# A helical minibinder against a response regulator receiver protein

The surface covered by the binder was a patch of helices and loops on a response regulator receiver protein from Catenovulum agarivorans. It combined exposed leucine, isoleucine and proline side chains with polar and charged groups. The binder, a minibinder of 92 residues, met this patch with its first and third helices. All structures and binding outcomes described here were computed, and none was measured.

Target sequence: MNILLVDDNASVRGVLAQALETHGYQVTTADNGLAGLNAAKNGCYDFIVTDYKMPIIDGVKLIENITTDLKFPKSKVLLLTTEVSDKAKFIFEKLKINWLAKPVEAAQLLKQLPQVPTPQIA

Starting binder sequence: SKKEKIKEAYKMIDGFFQWKYDILNEKSKNNKEAKKKAKEYKKLLKKTMKELKKAMDSGKLSLKEYEDKGADAVDNLDEIYNEGMKILEEAQ

The predicted pose of the binder on its target:
């Protein structure tokens, strides 16, 4: 299970990546929206998690690019946002973007992801 | 450093614009109105990258100022891209 995690906050990115890896996910990280887009172009991912507020290419623009031009399904994308005003929620609903409010706990994030089978000792 | 981060932003913006142009140019090759948008995109892409390079080489912008300039540039070119894609969708 390959996750692309895009967040320009190194501390948040590190904590979330470690939590995902501890639960059996393979995580590729990107520290900005342009790097996230390049990773999505050049790799194969089962799920993409992105921050909203990032310079140049924000999370909404990233999602729009990967879902329209790369044909990545919106059902496998999650936006993490501190922006939760009614205006922001209206935009997310109109664009059919799945989202969670920051600060996000690892348990909340894991509930939104496809379940990884329990490892069997061979 | 600030200088390395601006240089990386410049390269990534260039790569983003070239990727979008390649999509629009290929999809528009058999549609005259969409091909006109592809030409508009390429012309603005070249002008915009010259301006972004000049800004980078000047050393006068903070990282944030450069990033804001890049965000505006992305929005401007996306407008042309989306117009071209709408023409192609309606011709479907």
């Amino acid at each position: 299970m390959n996750i692309l995690l895009v967040d320009d906050n190194a501390s948040v990115r590190g904590v979330l990546a470690q939590a995902l890896e501890t639960h059996g996910y393979q995580v590729t990280t990107a520290d900005n929206g342009l790097a996230g887009l390049n990773a999505a172009k050049n790799g194969c991912y089962d799920f993409i998690v992105t921050d909203y507020k990032m310079p140049i290419i924000d999370g909404v623009k990233l999602i729009e690019n990967i879902t329209t031009d790369l044909k990545f399904p919106k059902s496998k994308v999650l936006l993490l946002t501190t922006e939760v005003s009614d205006k922001a929620k209206f935009i997310f609903e109109k664009l059919k973007i799945n989202w969670l409010a920051k600060p996000v706990e690892a348990a909340q994030l894991l509930k939104q992801l496809p379940q990884v089978p329990t490892p069997q000792i061979a | 450093s600030k200088k390395e981060k601006i240089k990386e932003a410049y390269k990534m913006i260039d790569g983003f614009f070239q990727w979008k142009y390649d999509i629009l140019n290929e999809k528009s090759k058999n549609n005259k109105e969409a091909k006109k948008k592809a030409k508009e995109y390429k012309k603005l892409l070249k002008k915009t990258m010259k301006e972004l390079k000049k800004a980078m080489d000047s050393g006068k912008l903070s990282l944030k100022e450069y990033e804001d300039k890049g965000a505006d540039a992305v929005d401007n070119l996306d407008e042309i891209y989306n117009e071209g894609m709408k023409i192609l969708e309606e011709a479907q």

The target's helices supplied Leu34, Ala35, Leu37, Lys41, Lys61, Asn65, Asp69 and Leu70 to the starting interface, and its loops supplied Pro55, Ile56 and Ile57. Every substitution was made in the binder. Each design was built on, and compared with, the best design up to that point, called the baseline.

Design 1. With F16L in the first helix, the binder came out behind in the prediction. Its Phe16 had rested against the target's Leu37, Ile57 and Asn65, whereas leucine kept only Ile57. Binder Met12 gained contact with Ile57, but Ile23 and Ala71 lost their packing on the target. Leucine is hydrophobic too, so the likely shortfall was the reach and breadth of the ring. The baseline was unchanged.

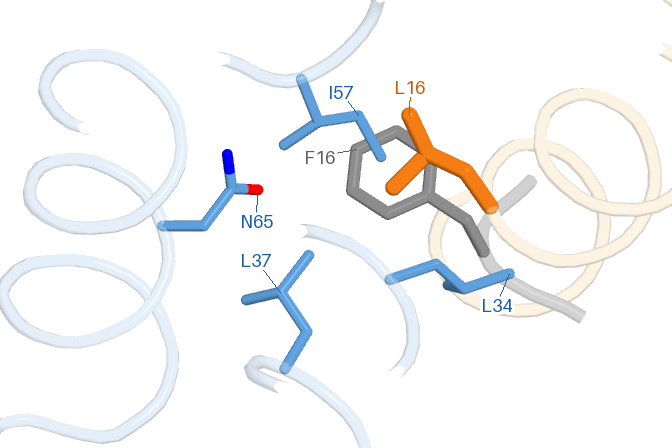
F16L beside target Leu34, Leu37, Ile57 and Asn65, with the old side chain in gray, the new one in orange and the target's residues in blue. In every panel, a dashed line is a polar contact in that particular model; only those that persist from model to model count as bonds in the text.

Design 2. W19K, one turn along the same helix, came out far behind in the prediction. The binder's Trp19 had spread across target Leu37, Lys41, Asp69 and Leu70, while lysine only grazed Asn38 and Lys41. Binder Ile23 also lost contact with Asp69. A slender, charged chain probably could not cover the surface that the broad indole ring had covered. Tryptophan stayed.

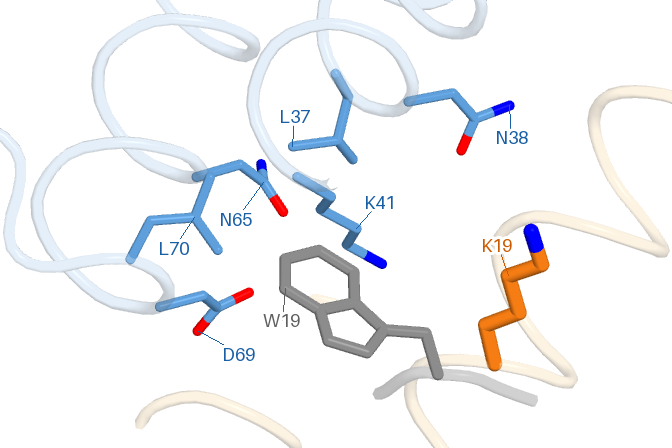
W19K with target Leu37, Asn38, Lys41, Asn65, Asp69 and Leu70.

Design 3. The prediction placed K20R behind the baseline. Like the lysine it replaced in the first helix, arginine formed a hydrogen bond to the target's Asn65 and a salt bridge with Asp69. The contacts did not explain the difference, and Lys20 was retained.

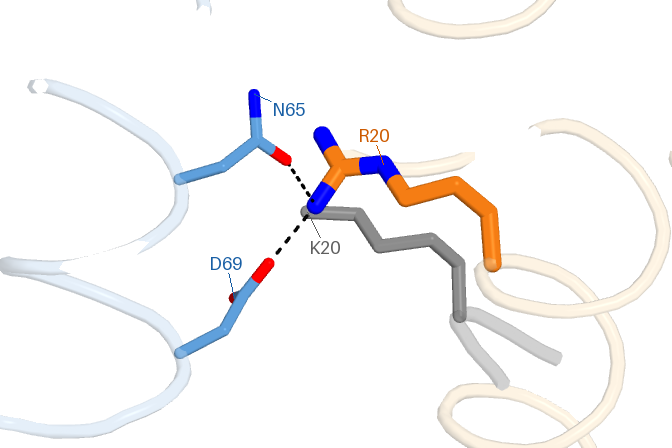
K20R with target Asn65 and Asp69.

Design 4. F16P, A71K and Y81F together came out far behind in the prediction. The binder could not be placed on the target with confidence, so the new contacts were unknown. Previously, its Phe16 had covered target Leu37, Ile57 and Asn65, Ala71 had touched Ile56, and Tyr81 had hydrogen-bonded to Asp69. Proline disturbs helices, lysine is long and charged, and phenylalanine lacks tyrosine's hydroxyl. Any of these could have contributed, and none was kept.

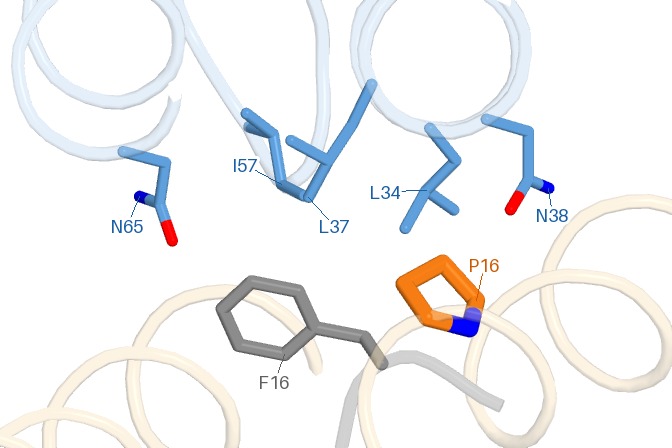
The F16P substitution with target Leu34, Leu37, Asn38, Ile57 and Asn65.

Design 5. Combining W19F, D78S and K86E left the binder about level in the prediction. Its Phe19 still lay against the target's Leu37 and Lys41 but lost Asp69 and Leu70, while Met12 gained Ile57. In the third helix, Ser78 gave up the salt bridge to target Lys61, and position 86 had no steady contact before or after. A smaller aromatic ring seemed tolerable at 19, although gains and losses among the substitutions might have cancelled. The baseline stood.

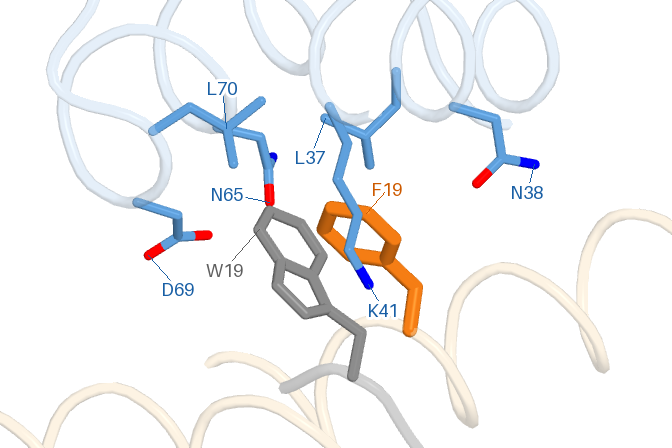
W19F with target Leu37, Asn38, Lys41, Asn65, Asp69 and Leu70.

Design 6. E67A, in the third helix, came out behind in the prediction. The binder's Glu67 had lain along the target's loop residues Pro55 and Ile56, but alanine only brushed Ile56. Glutamate has a stretch of nonpolar carbon beneath its charged tip, and the loss of that packing surface was a plausible cause. The substitution was dropped.

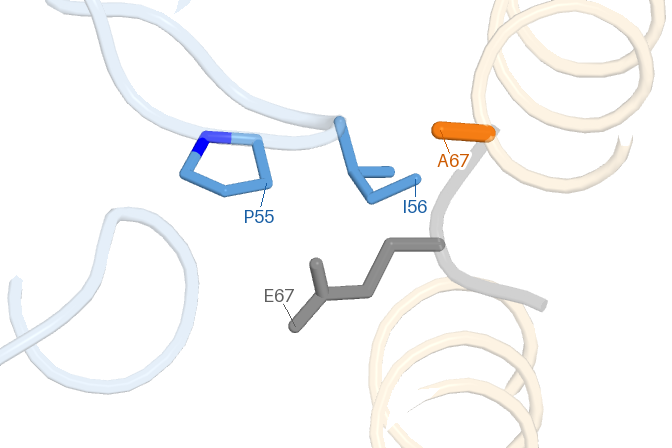
E67A with target Pro55 and Ile56.

Design 7. E67G likewise finished behind the baseline in the prediction. Glycine lost the target's Pro55 and kept only a faint contact with Ile56. It also tends to weaken helices, but the similar result with helix-friendly alanine suggested that the missing side chain length was the common problem. Glu67 remained in the binder.

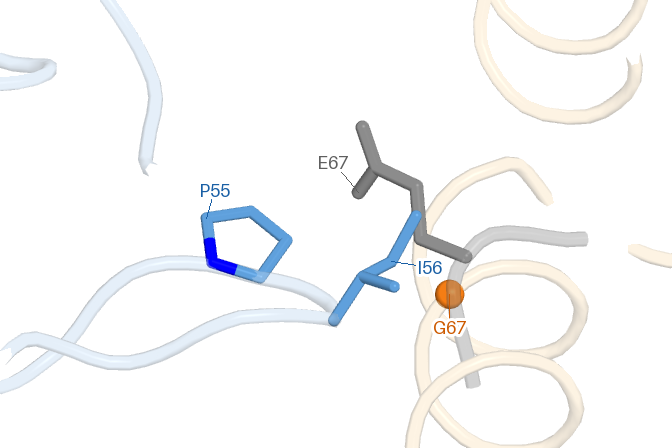
E67G with target Pro55 and Ile56.

Design 8. With D78E, the binder came out ahead in the prediction. Its Asp78, in the third helix, had formed a salt bridge with the target's Lys61, whereas Glu78 made a hydrogen bond to Asn65. The extra methylene group preserved the charge while extending its reach, and glutamate generally suits a helix better than aspartate. Either property might have helped. This design became the baseline.

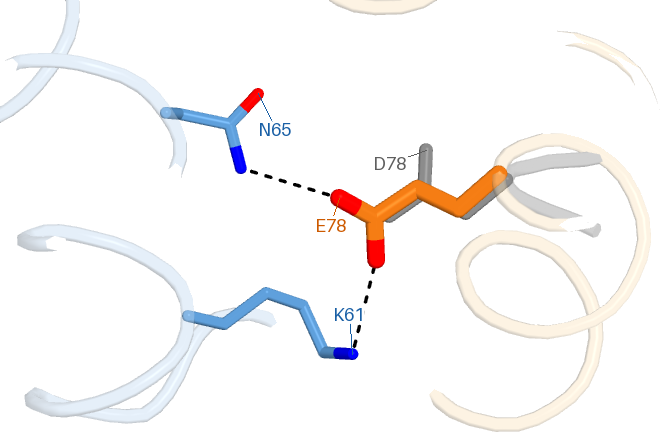
D78E with target Lys61 and Asn65.

Design 9. E8K, M12Q and E67Q, made together, moved the binder ahead in the prediction. In its first helix, Glu8 had made no steady contact, but Lys8 formed a salt bridge with Asp31 on a target loop. Gln12 kept methionine's packing on target Leu34 and lost Ala35, while Gln67 covered Pro55 and Ile56 as glutamate had. Binder Glu78 lost its hydrogen bond to Asn65. The new charge pair was a possible source of the gain, but this comparison could not apportion the credit. All three substitutions were carried into the new baseline.

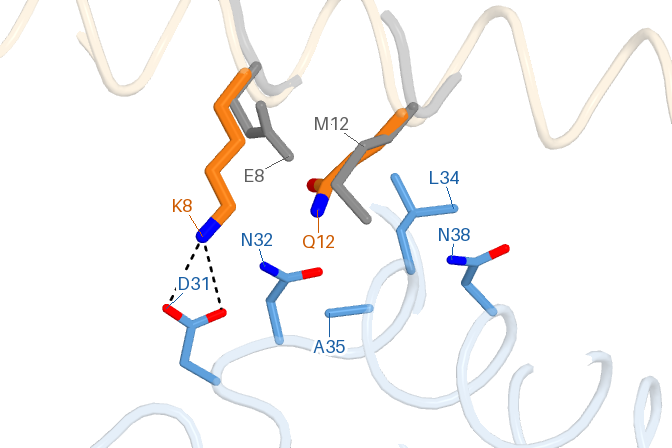
M12Q and E8K with target Asp31, Asn32, Leu34, Ala35 and Asn38.

Design 10. K8E, a reversal at position 8 alone, came out behind in the prediction. The salt bridge to target Asp31 disappeared, and the binder's Phe16 and Val74 lost Leu34 and Ile57, respectively. Binder Gln12 gained packing on Asn32 and hydrogen bonds to the backbone of Gly33 and Leu34, evidently without making up the loss. This isolated a contribution from Lys8, most likely its positive charge facing the target's aspartate. Lysine was kept.

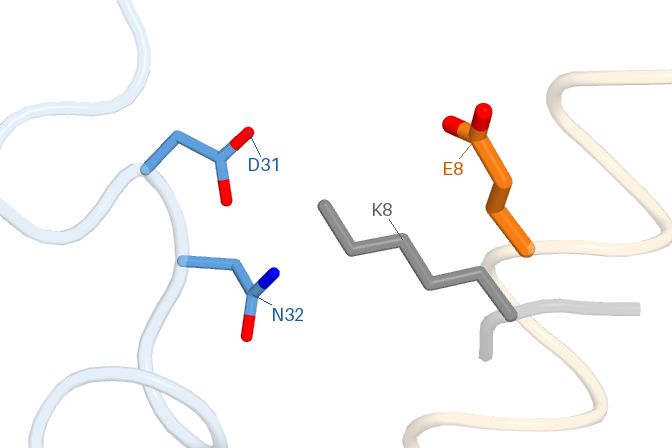
K8E with target Asp31 and Asn32.

Design 11. F16L, now made on the updated baseline, came out far behind in the prediction. Here the binder's Phe16 had touched target Leu34, Leu37 and Asn65. Leucine contacted Leu34 and Ile57 instead, and binder Val74 lost Ile57. In both backgrounds leucine failed to reach Leu37 and Asn65, supporting the inference that this position needed the span of an aromatic ring. Phenylalanine stayed.

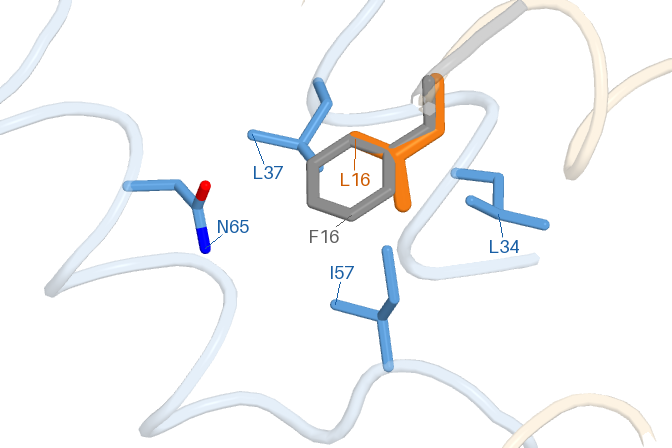
F16L with target Leu34, Leu37, Ile57 and Asn65.

Design 12. The prediction put Y81H about even with the baseline. The binder's Tyr81, in the third helix, had donated a hydrogen bond to target Asp69, and the shorter histidine made no steady contact. That bond therefore appeared to add little, perhaps because water could satisfy the same groups. The baseline kept tyrosine.

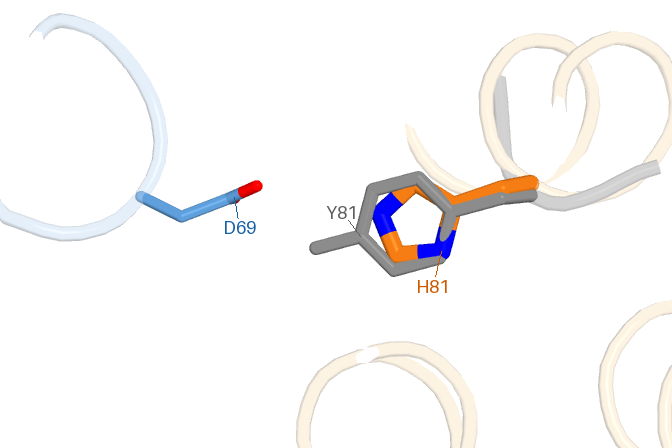
Y81H with target Asp69.

Design 13. I13Q, I23R and G70F jointly came out far behind in the prediction. The binder's Gln13 still touched target Ile56, and Arg23 kept its packing on Asp69 while adding a hydrogen bond to that residue's backbone. Phe70 made no steady contact where glycine had grazed Ile56. Elsewhere, binder Lys8 lost its salt bridge to Asp31, Gln12 and Phe16 left Leu34, Gln12 gained Asn32 and Ile56, and Ala9 gained Ile56. The first helix seemed to sit less favorably, but no one substitution could be blamed, and the set was discarded.

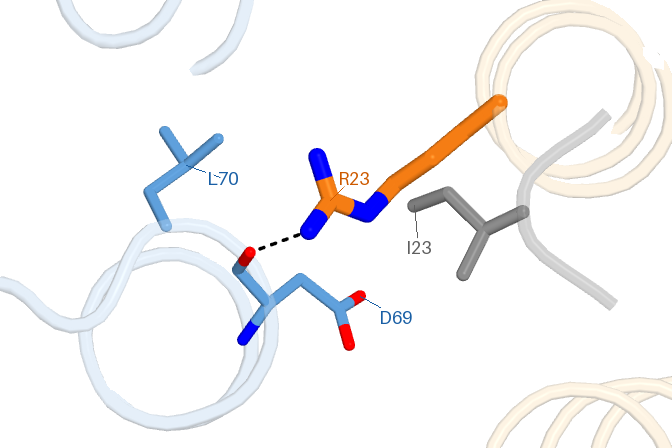
I23R with target Asp69 and Leu70.

Design 14. On its own, I23R fell behind in the prediction. The binder's Ile23 had simply packed against target Asp69, and arginine added both a salt bridge and a backbone hydrogen bond to that residue. These additions did not account for the outcome. One possibility was that ordering and dehydrating a long charged side chain cost more than it returned, since binder Lys20 already paired with Asp69. The smaller setback suggested that I23R was only part of the trouble in design 13. Isoleucine was retained.

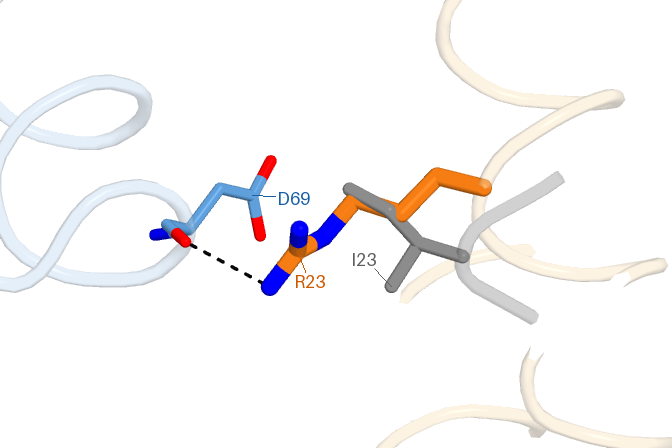
I23R with target Asp69.

Design 15. A design with Q67E, V74T and D75R, all in the third helix, came out far behind in the prediction. The binder shifted on the target. Its Glu67 kept Ile56 but lost Pro55, Thr74 lost valine's packing on Ile57 and only skimmed Lys61, and Arg75 lost the salt bridge that aspartate had made with Lys61. In the first helix, Lys8 left target Asp31, Gln12 moved from Leu34 to Asn32 and Ile56, and Ala9 replaced Ile13 against Ile56. Setting a positive charge near Lys61 and a hydroxyl near Ile57 were both plausible liabilities, though neither was tested alone. The baseline held.

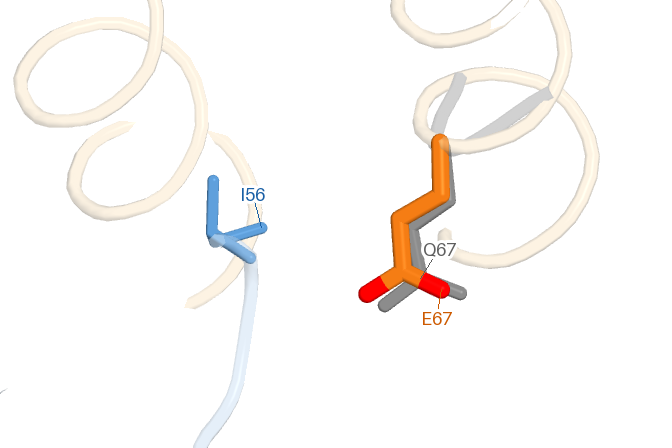
Q67E with target Ile56, shown with the old binder laid onto the new pose.

Design 16. Q12L, Q67W and A71I left the binder far behind in the prediction. No reliable bound arrangement emerged. In the baseline, binder Gln12 had touched target Leu34, Gln67 had covered Pro55 and Ile56, and Ala71 had met Ile56. The bulkier tryptophan and isoleucine might have crowded that loop, but their effects could not be separated from each other or from Q12L. None was adopted.

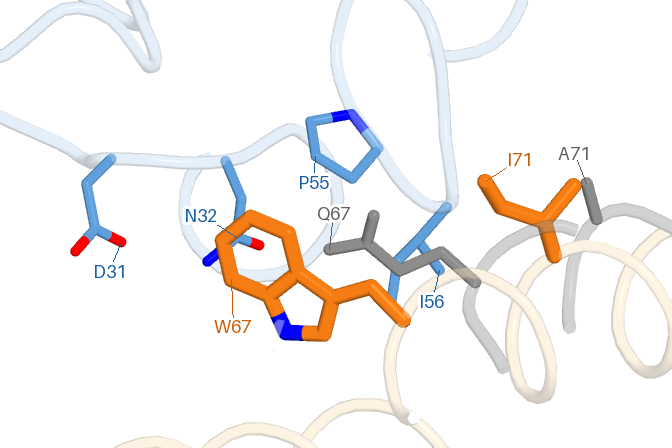
Q67W and A71I with target Asp31, Asn32, Pro55 and Ile56.

Design 17. Y81I came out behind in the prediction. Isoleucine lost the hydrogen bond to target Asp69, but histidine had lost it too without a penalty. This time the binder's Phe16 also left Leu34 and Val74 left Ile57, while Gln12 gained Asn32, Ile56 and a hydrogen bond to the Leu34 backbone. A flat, partly polar ring at 81 may have supported the arrangement of the helices better than a branched aliphatic group. Tyr81 remained.

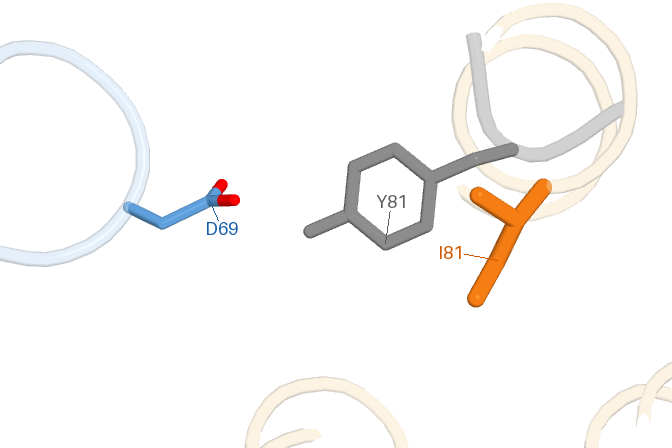
Y81I with target Asp69.

Design 18. With Q12S, A71F and E78D, the design came out far behind in the prediction. The binder's Ser12 touched target Ile56 instead of Leu34, and Phe71 met Ile56 as alanine had. Asp78 formed a salt bridge with Lys61, which Glu78 also did in this baseline. Binder Lys8, Phe16 and Ile23 lost Asp31, Leu34 and Asp69, respectively, although Ala9 gained Ile56 and Trp19 gained Asn65 and a hydrogen bond to the Leu37 backbone. E78D undid an earlier gain, and the other size changes may have reseated the helices, but their shares were unresolved. The baseline was kept.

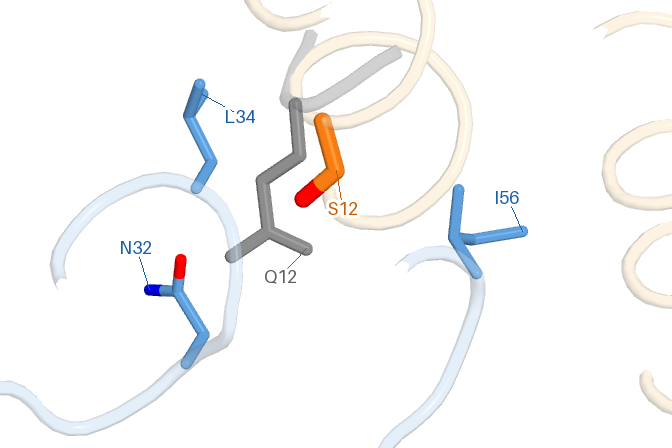
Q12S with target Asn32, Leu34 and Ile56, shown with the old binder laid onto the new pose.

The best binder overall was design 9, carrying E8K, M12Q, E67Q and D78E. It came out far ahead of the starting design in the prediction, and its interface was modelled with confidence.

Final binder sequence: SKKEKIKKAYKQIDGFFQWKYDILNEKSKNNKEAKKKAKEYKKLLKKTMKELKKAMDSGKLSLKEYQDKGADAVDNLEEIYNEGMKILEEAQ

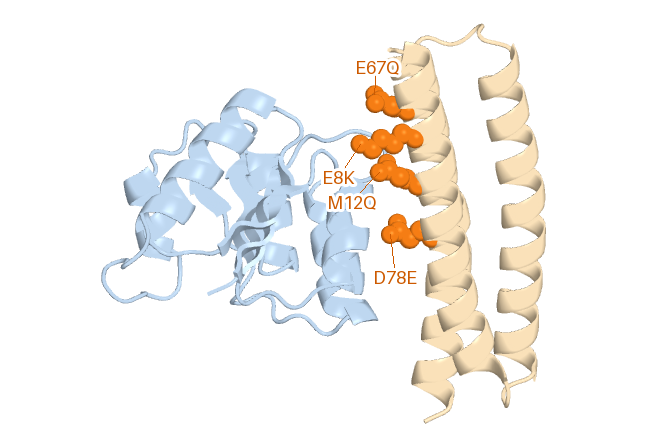
The final complex, with the target in pale blue, the binder in pale orange and the side chains that differ from the start as orange spheres.

Against this target, the predictions favored a center of aromatic side chains on the binder's first helix: Phe16 over target Leu34, Leu37 and Asn65, and Trp19 over Leu37, Lys41, Asp69 and Leu70. At binder position 67 they favored a side chain long enough to lie along the target's Pro55 and Ile56, such as glutamine or glutamate. Binder Ile13, Ala71 and Val74 completed the packing on Ile56 and Ile57, and Gln12 touched Leu34, although none of these was varied alone.

Around that center, the predictions favored complementary charges: binder Lys8 facing target Asp31, Lys20 facing Asn65 and Asp69, and glutamate rather than aspartate at 78, which joined Asp75 against Lys61. Tyrosine and histidine served about equally at binder position 81. The predictions argued against leucine at 16, lysine at 19, alanine or glycine at 67, glutamate at 8 and isoleucine at 81, and against arginine at 20 or 23 even where it kept or added polar bonds. Larger side chains at 71 appeared only in combinations that fell far behind, which made them suspect without establishing them as the cause.